Substitutions in an antibody Fv designed against MazF

The target was MazF, the toxin partner of MazE: MTKGKIFLVPFPYDDLSANKLRPAACLTNPLGARRHVIIAYITSRLPTNLLETDIVLDASHPDFQASGLRVPSTIRLHQLVSVSTVVVQRELGELSSDTQAQIAEKLYTLLSQ

The starting Fv, with heavy (HC) and light (LC) chains each numbered sequentially: VH: QVQLQESGPGLVKPSQTLSLTCSFSGFSHSDEDDYDGWIRQPSGKGLEWLAYILPNGDTYYNPSLKSRLTISKDTSKNQVSLKITSVTAADTAVYFCARGDDYGIEYWGQGTLVTVSS VL: DIQMTQSTSSLSASVGDRVTITCRASQRIRDLLAWYQQKPGKAVKLLIYYADFLYSGVPSRFSGSGSGTDYTLTISSLQQEDFATYFCQQTYKIPSTFGQGTKLEIK

All structures and outcomes here were computed by a predictive model, not measured.

1. The first round combined HC p.His29Met/LC p.Arg30Glu. HC His29 had rested against MazF Tyr13, while LC Arg30 contacted MazF Leu69 and Arg70. Predicted affinity held about level, and the start remained the parent sequence. The methionine lay against MazF Asp14 and Asp15 instead. The glutamate kept the packing and backbone hydrogen bond with MazF Arg70, neither of which should require a positive side chain.

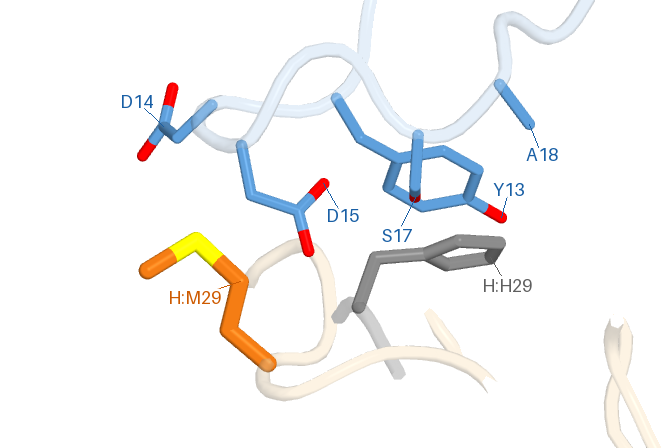
HC p.His29Met near MazF Tyr13, Asp14 and Asp15, with the old side chain gray, the new one orange and target residues blue. Here and below, any dashes link polar atoms that lie close in one sampled model; the discussion ignores those that don't recur across predictions.

2. Next came HC p.Ser28Asn/p.Asp33Ile. The serine had only grazed MazF Asp15 and Ser17, whereas the aspartate formed a salt bridge with MazF Arg22 and hydrogen bonds with its Thr43 and Ser44. Predicted affinity fell sharply. The variant could not be placed reliably, but a hydrocarbon in that polar site was the likelier cause.

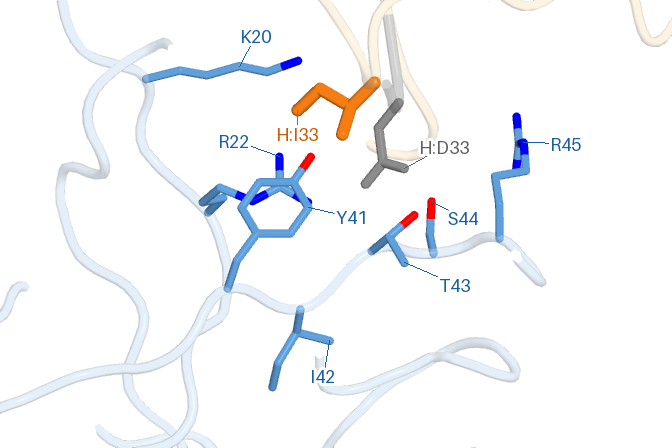
HC p.Asp33Ile, overlaid on the parent's pose, near MazF Arg22, Thr43 and Ser44.

3. HC p.Leu54Tyr/p.Asn56Asp changed a CDR-H2 leucine lying against MazF Arg45 and an asparagine hydrogen-bonded to MazF Thr48. Predicted affinity rose, and this became the parent sequence. The tyrosine maintained the packing, while HC Asp56 and Asp58 formed salt bridges to MazF Arg45 in place of HC Asp102. An aromatic ring and nearby acids plausibly suited the arginine, although neither substitution was tested alone.

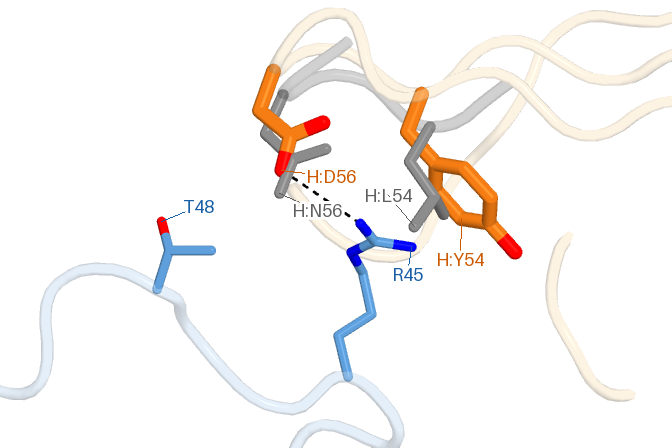
HC p.Leu54Tyr/p.Asn56Asp beside MazF Arg45 and Thr48.

4. HC p.Asp31Ser replaced a CDR-H1 acid that touched MazF Tyr13 and hydrogen-bonded to MazF Tyr41. The result was a rise in predicted affinity, so the substitution was carried forward. Serine preserved both contacts, suggesting that a small hydroxyl was enough here. Elsewhere, HC Asp102 gained a salt bridge to MazF Arg22, while LC Arg30 and Asp31 lost contacts with MazF Arg70.

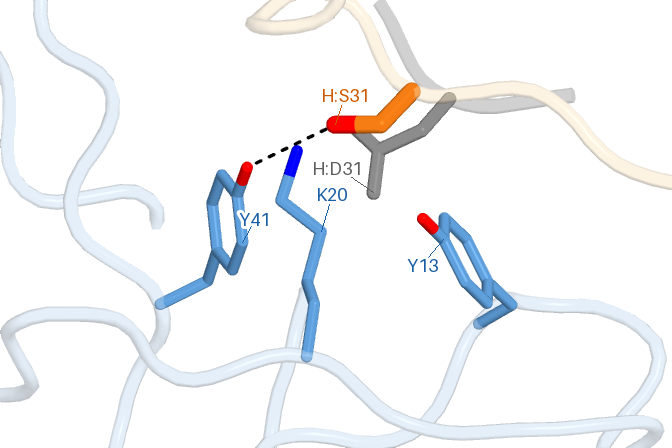
HC p.Asp31Ser with MazF Tyr13, Lys20 and Tyr41.

5. This round tried HC p.Ser30Trp/p.Tyr54Asn. The serine had no consistent partner, and the tyrosine leaned on MazF Arg45. Predicted affinity fell, leaving the parent sequence unchanged. Tryptophan found no partner either, and asparagine scarcely reached the arginine. Lost packing offered a reasonable explanation, though the bulky tryptophan may have contributed.

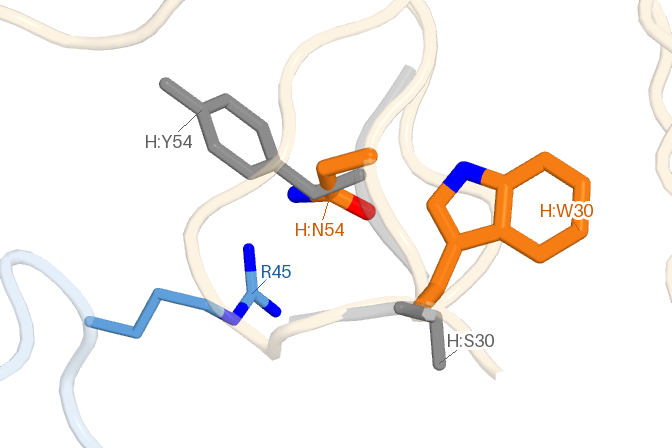
HC p.Ser30Trp/p.Tyr54Asn shown with MazF Arg45.

6. HC p.Tyr60Ile/LC p.Phe53Ile exchanged two aromatic residues. The tyrosine had hydrogen-bonded to MazF Arg45, and the phenylalanine covered MazF strand residues Leu8, Leu21 and Gln89. With this pair predicted affinity rose, and both joined the parent sequence. HC Ile60 only brushed the arginine, while LC Ile53 retained MazF Leu21 and Gln89. No new contact explained the gain.

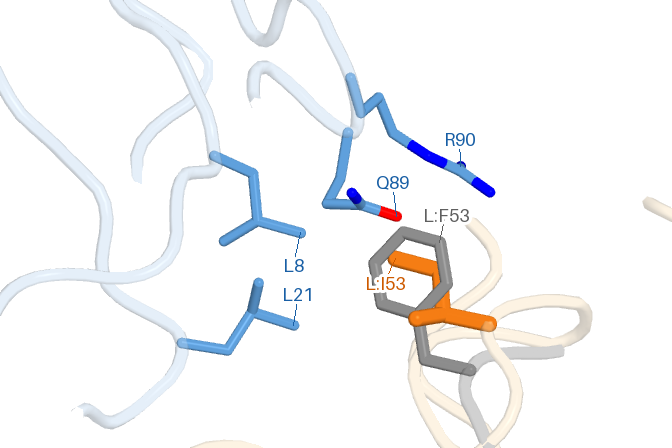
LC p.Phe53Ile beside MazF Leu8, Leu21 and Gln89.

7. HC p.Asp33Pro altered the CDR-H1 aspartate that now bonded to MazF Arg22, Tyr41, Thr43 and Ser44. A large fall in predicted affinity followed. Proline touched MazF Lys20 and Arg22 but made no polar bonds, and HC Ser31 lost its hold on MazF Tyr13 and Tyr41. Like isoleucine, proline lacks the carboxylate that this site apparently needed, and it may also have distorted the loop.

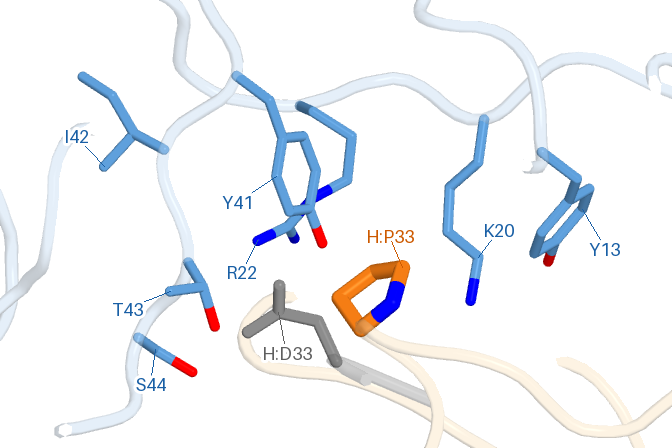
HC p.Asp33Pro among MazF Lys20, Arg22, Tyr41, Thr43 and Ser44.

8. The substitutions here were HC p.His29Ile/LC p.Tyr50Gly. The histidine had contacted MazF Tyr13, and the CDR-L2 tyrosine lay across MazF Leu8, Arg90 and Leu92, its backbone hydrogen-bonding to that arginine. Predicted affinity fell steeply. Neither replacement kept a stable contact. Removing the tyrosine's broad surface probably mattered more, since the histidine had been replaced without evident cost in round 1.

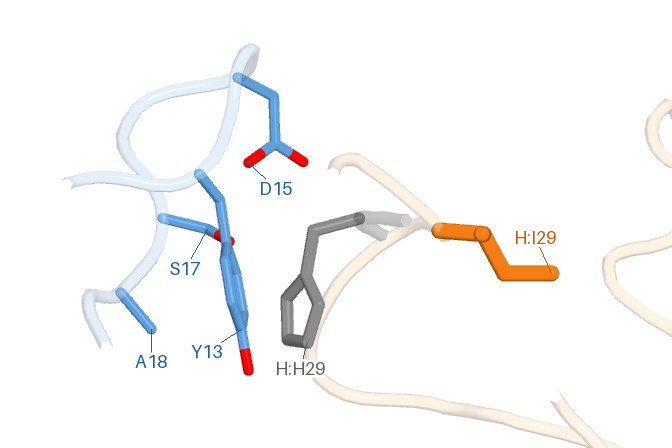
HC p.His29Ile near MazF Tyr13, Asp15 and Ser17.

9. LC p.Asp31Phe swapped out a CDR-L1 aspartate paired with MazF Arg90. For this variant, predicted affinity fell. The ring made only glancing contact with the arginine, which also lost its hydrogen bond to the LC Tyr50 backbone. Opposite charge seemed more useful here than aromatic bulk.

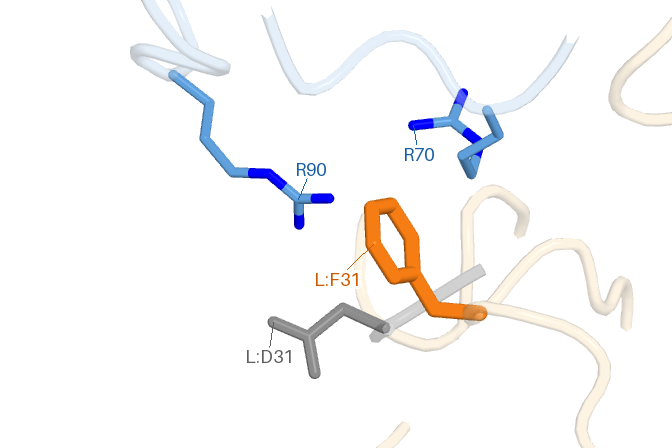
LC p.Asp31Phe with MazF Arg70 and Arg90.

10. HC p.Ile60Asp/LC p.Tyr50Glu put acids in place of the isoleucine skimming MazF Arg45 and the tyrosine covering MazF Leu8, Arg90 and Leu92. Predicted affinity fell far below the parent's. The aspartate had no lasting partner, the glutamate barely reached MazF Arg70, and HC Asp102 lost that arginine. Despite the basic residues nearby, an acid was presumably a poor match for the target's leucines.

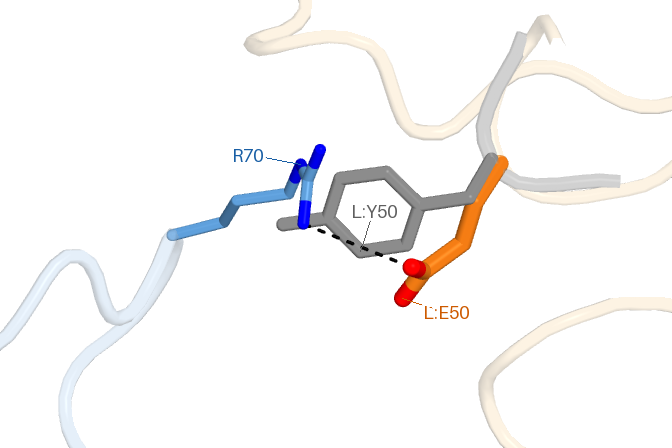
LC p.Tyr50Glu near MazF Arg70, with the parent overlaid on the variant's pose.

11. LC p.Arg30Lys/p.Ile53Val changed an arginine bonded to the MazF Gly68 backbone and an isoleucine touching MazF Leu21 and Gln89. The pair brought a fall in predicted affinity. Lysine settled against MazF Arg70 instead, valine kept only MazF Leu21, and HC Tyr103 came off MazF Leu8. Shorter reach at either position could have been responsible.

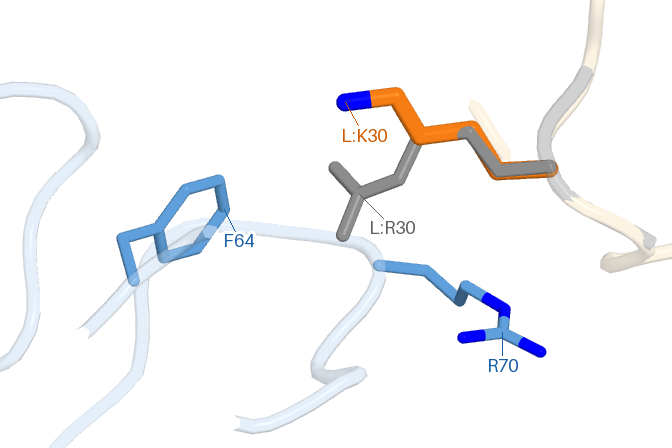
LC p.Arg30Lys near MazF Phe64 and Arg70, with the parent overlaid on the variant's pose.

12. HC p.Asp102Tyr replaced the CDR-H3 acid that bridged MazF Arg22 and Arg70 and hydrogen-bonded to MazF Ser44. Predicted affinity fell heavily. Tyrosine rested on MazF Ser44 and Val71 without those bonds, and HC Ser31 and Asp33 also lost contacts. A compact negative charge between the arginines likely helped to seat CDR-H1 as well.

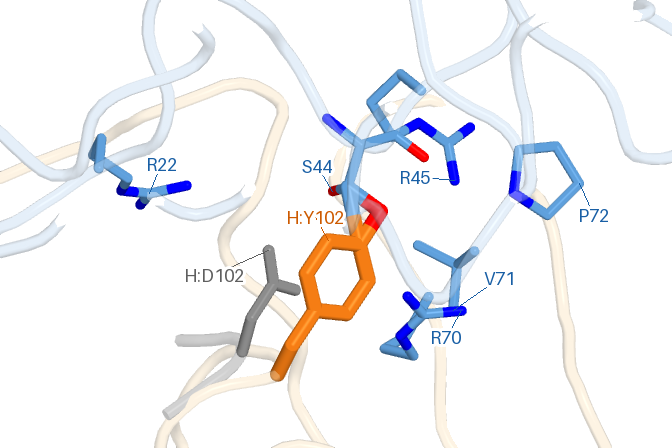
HC p.Asp102Tyr among MazF Arg22, Ser44, Arg70 and Val71.

13. In HC p.Ser30Phe/LC p.Arg30Gln, the outgoing serine had grazed MazF Tyr13, and the arginine had bonded to the MazF Gly68 backbone. Predicted affinity fell. Phenylalanine remained just as peripheral, glutamine made no persistent contact, and HC Glu32 lost its hydrogen bond to MazF Thr43. Either lost bond might have mattered, and as in round 5, bulk at HC position 30 added no packing.

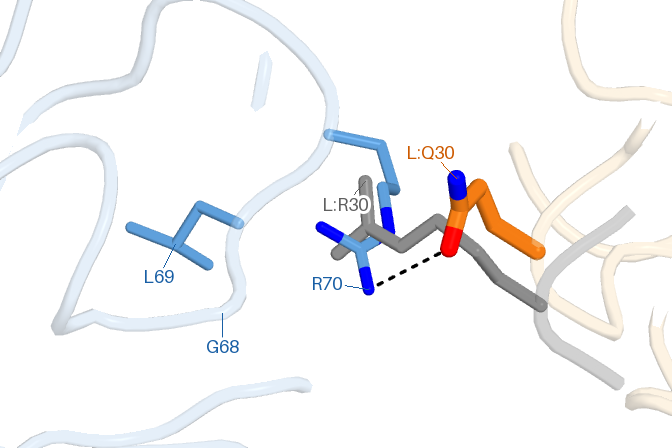
LC p.Arg30Gln beside MazF Gly68, Leu69 and Arg70.

14. HC p.Glu32Trp exchanged a glutamate that hydrogen-bonded to MazF Thr43 and formed a salt bridge with MazF Arg76. The fall in predicted affinity was large. Tryptophan contacted MazF Arg45 instead, and HC Asp34, LC Arg30 and LC Asp31 all lost polar contacts. The missing charge and added bulk may have shifted both chains on the target.

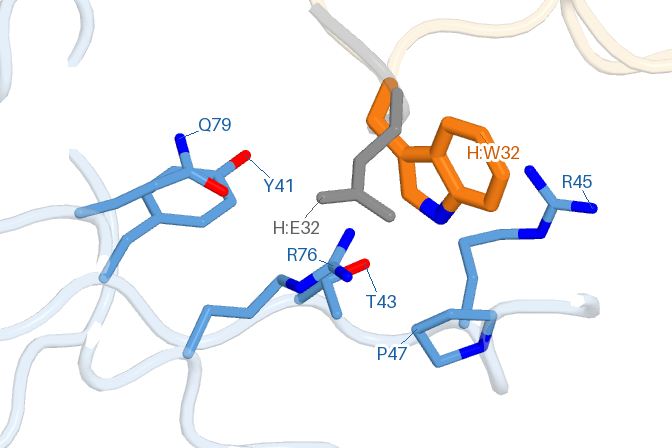
HC p.Glu32Trp with MazF Thr43, Arg45 and Arg76.

15. HC p.Asp101Ser/LC p.Tyr50Leu changed a CDR-H3 acid paired with MazF Lys20 and the tyrosine spanning MazF Leu8, Arg90 and Leu92. Predicted affinity fell relative to the parent sequence. Serine hydrogen-bonded to the lysine, and leucine retained only MazF Leu8. That remaining hydrophobic contact might explain why the fall was smaller than in rounds 8 and 10, although the accompanying substitutions differed.

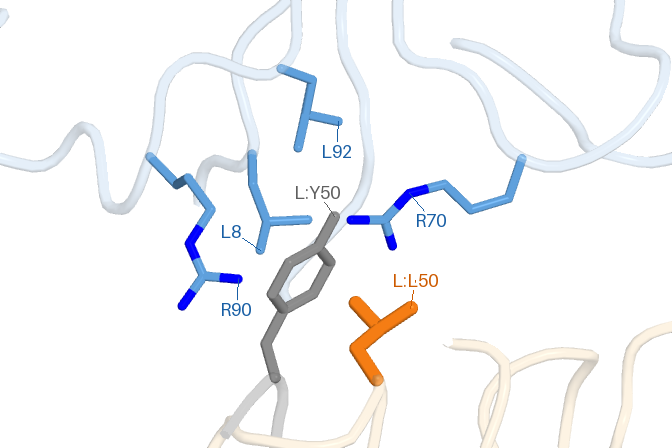
LC p.Tyr50Leu near MazF Leu8, Arg90 and Leu92.

The best design was the parent sequence from round 6, with predicted affinity far above the start. It carried HC p.Asp31Ser/p.Leu54Tyr/p.Asn56Asp/p.Tyr60Ile and LC p.Phe53Ile: VH: QVQLQESGPGLVKPSQTLSLTCSFSGFSHSSEDDYDGWIRQPSGKGLEWLAYIYPDGDTIYNPSLKSRLTISKDTSKNQVSLKITSVTAADTAVYFCARGDDYGIEYWGQGTLVTVSS VL: DIQMTQSTSSLSASVGDRVTITCRASQRIRDLLAWYQQKPGKAVKLLIYYADILYSGVPSRFSGSGSGTDYTLTISSLQQEDFATYFCQQTYKIPSTFGQGTKLEIK

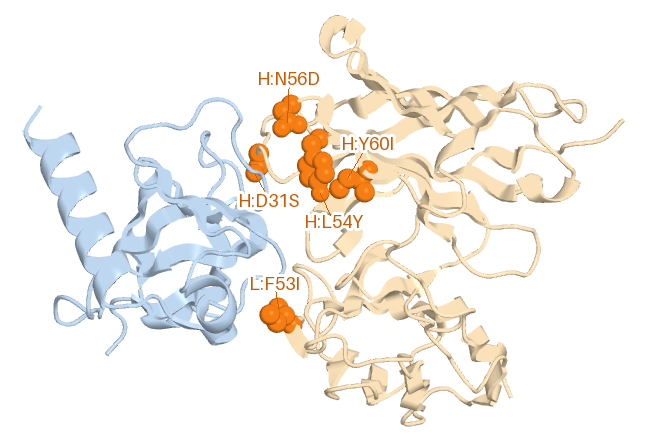
The final complex, with MazF pale blue, the Fv pale orange and side chains differing from the start as orange spheres.

Overall, the predictions favored well-placed acids against this basic face of MazF. Single substitutions gave the clearest support for HC Glu32 (facing MazF Arg76), HC Asp33 (MazF Arg22), HC Asp102 (MazF Arg22 and Arg70) and LC Asp31 (MazF Arg90). Acids were not preferred everywhere, since serine did better at HC position 31.

Paired substitutions gave less certain support for a broad aromatic side chain at LC position 50, isoleucine at LC 53 and HC 60, an acid at HC 101, and HC Tyr54 with neighboring acids around MazF Arg45. The predictions argued against trading salt-bridging acids for hydrophobic residues or proline, and more tentatively against shrinking or charging LC Tyr50 or adding aromatic bulk at HC position 30.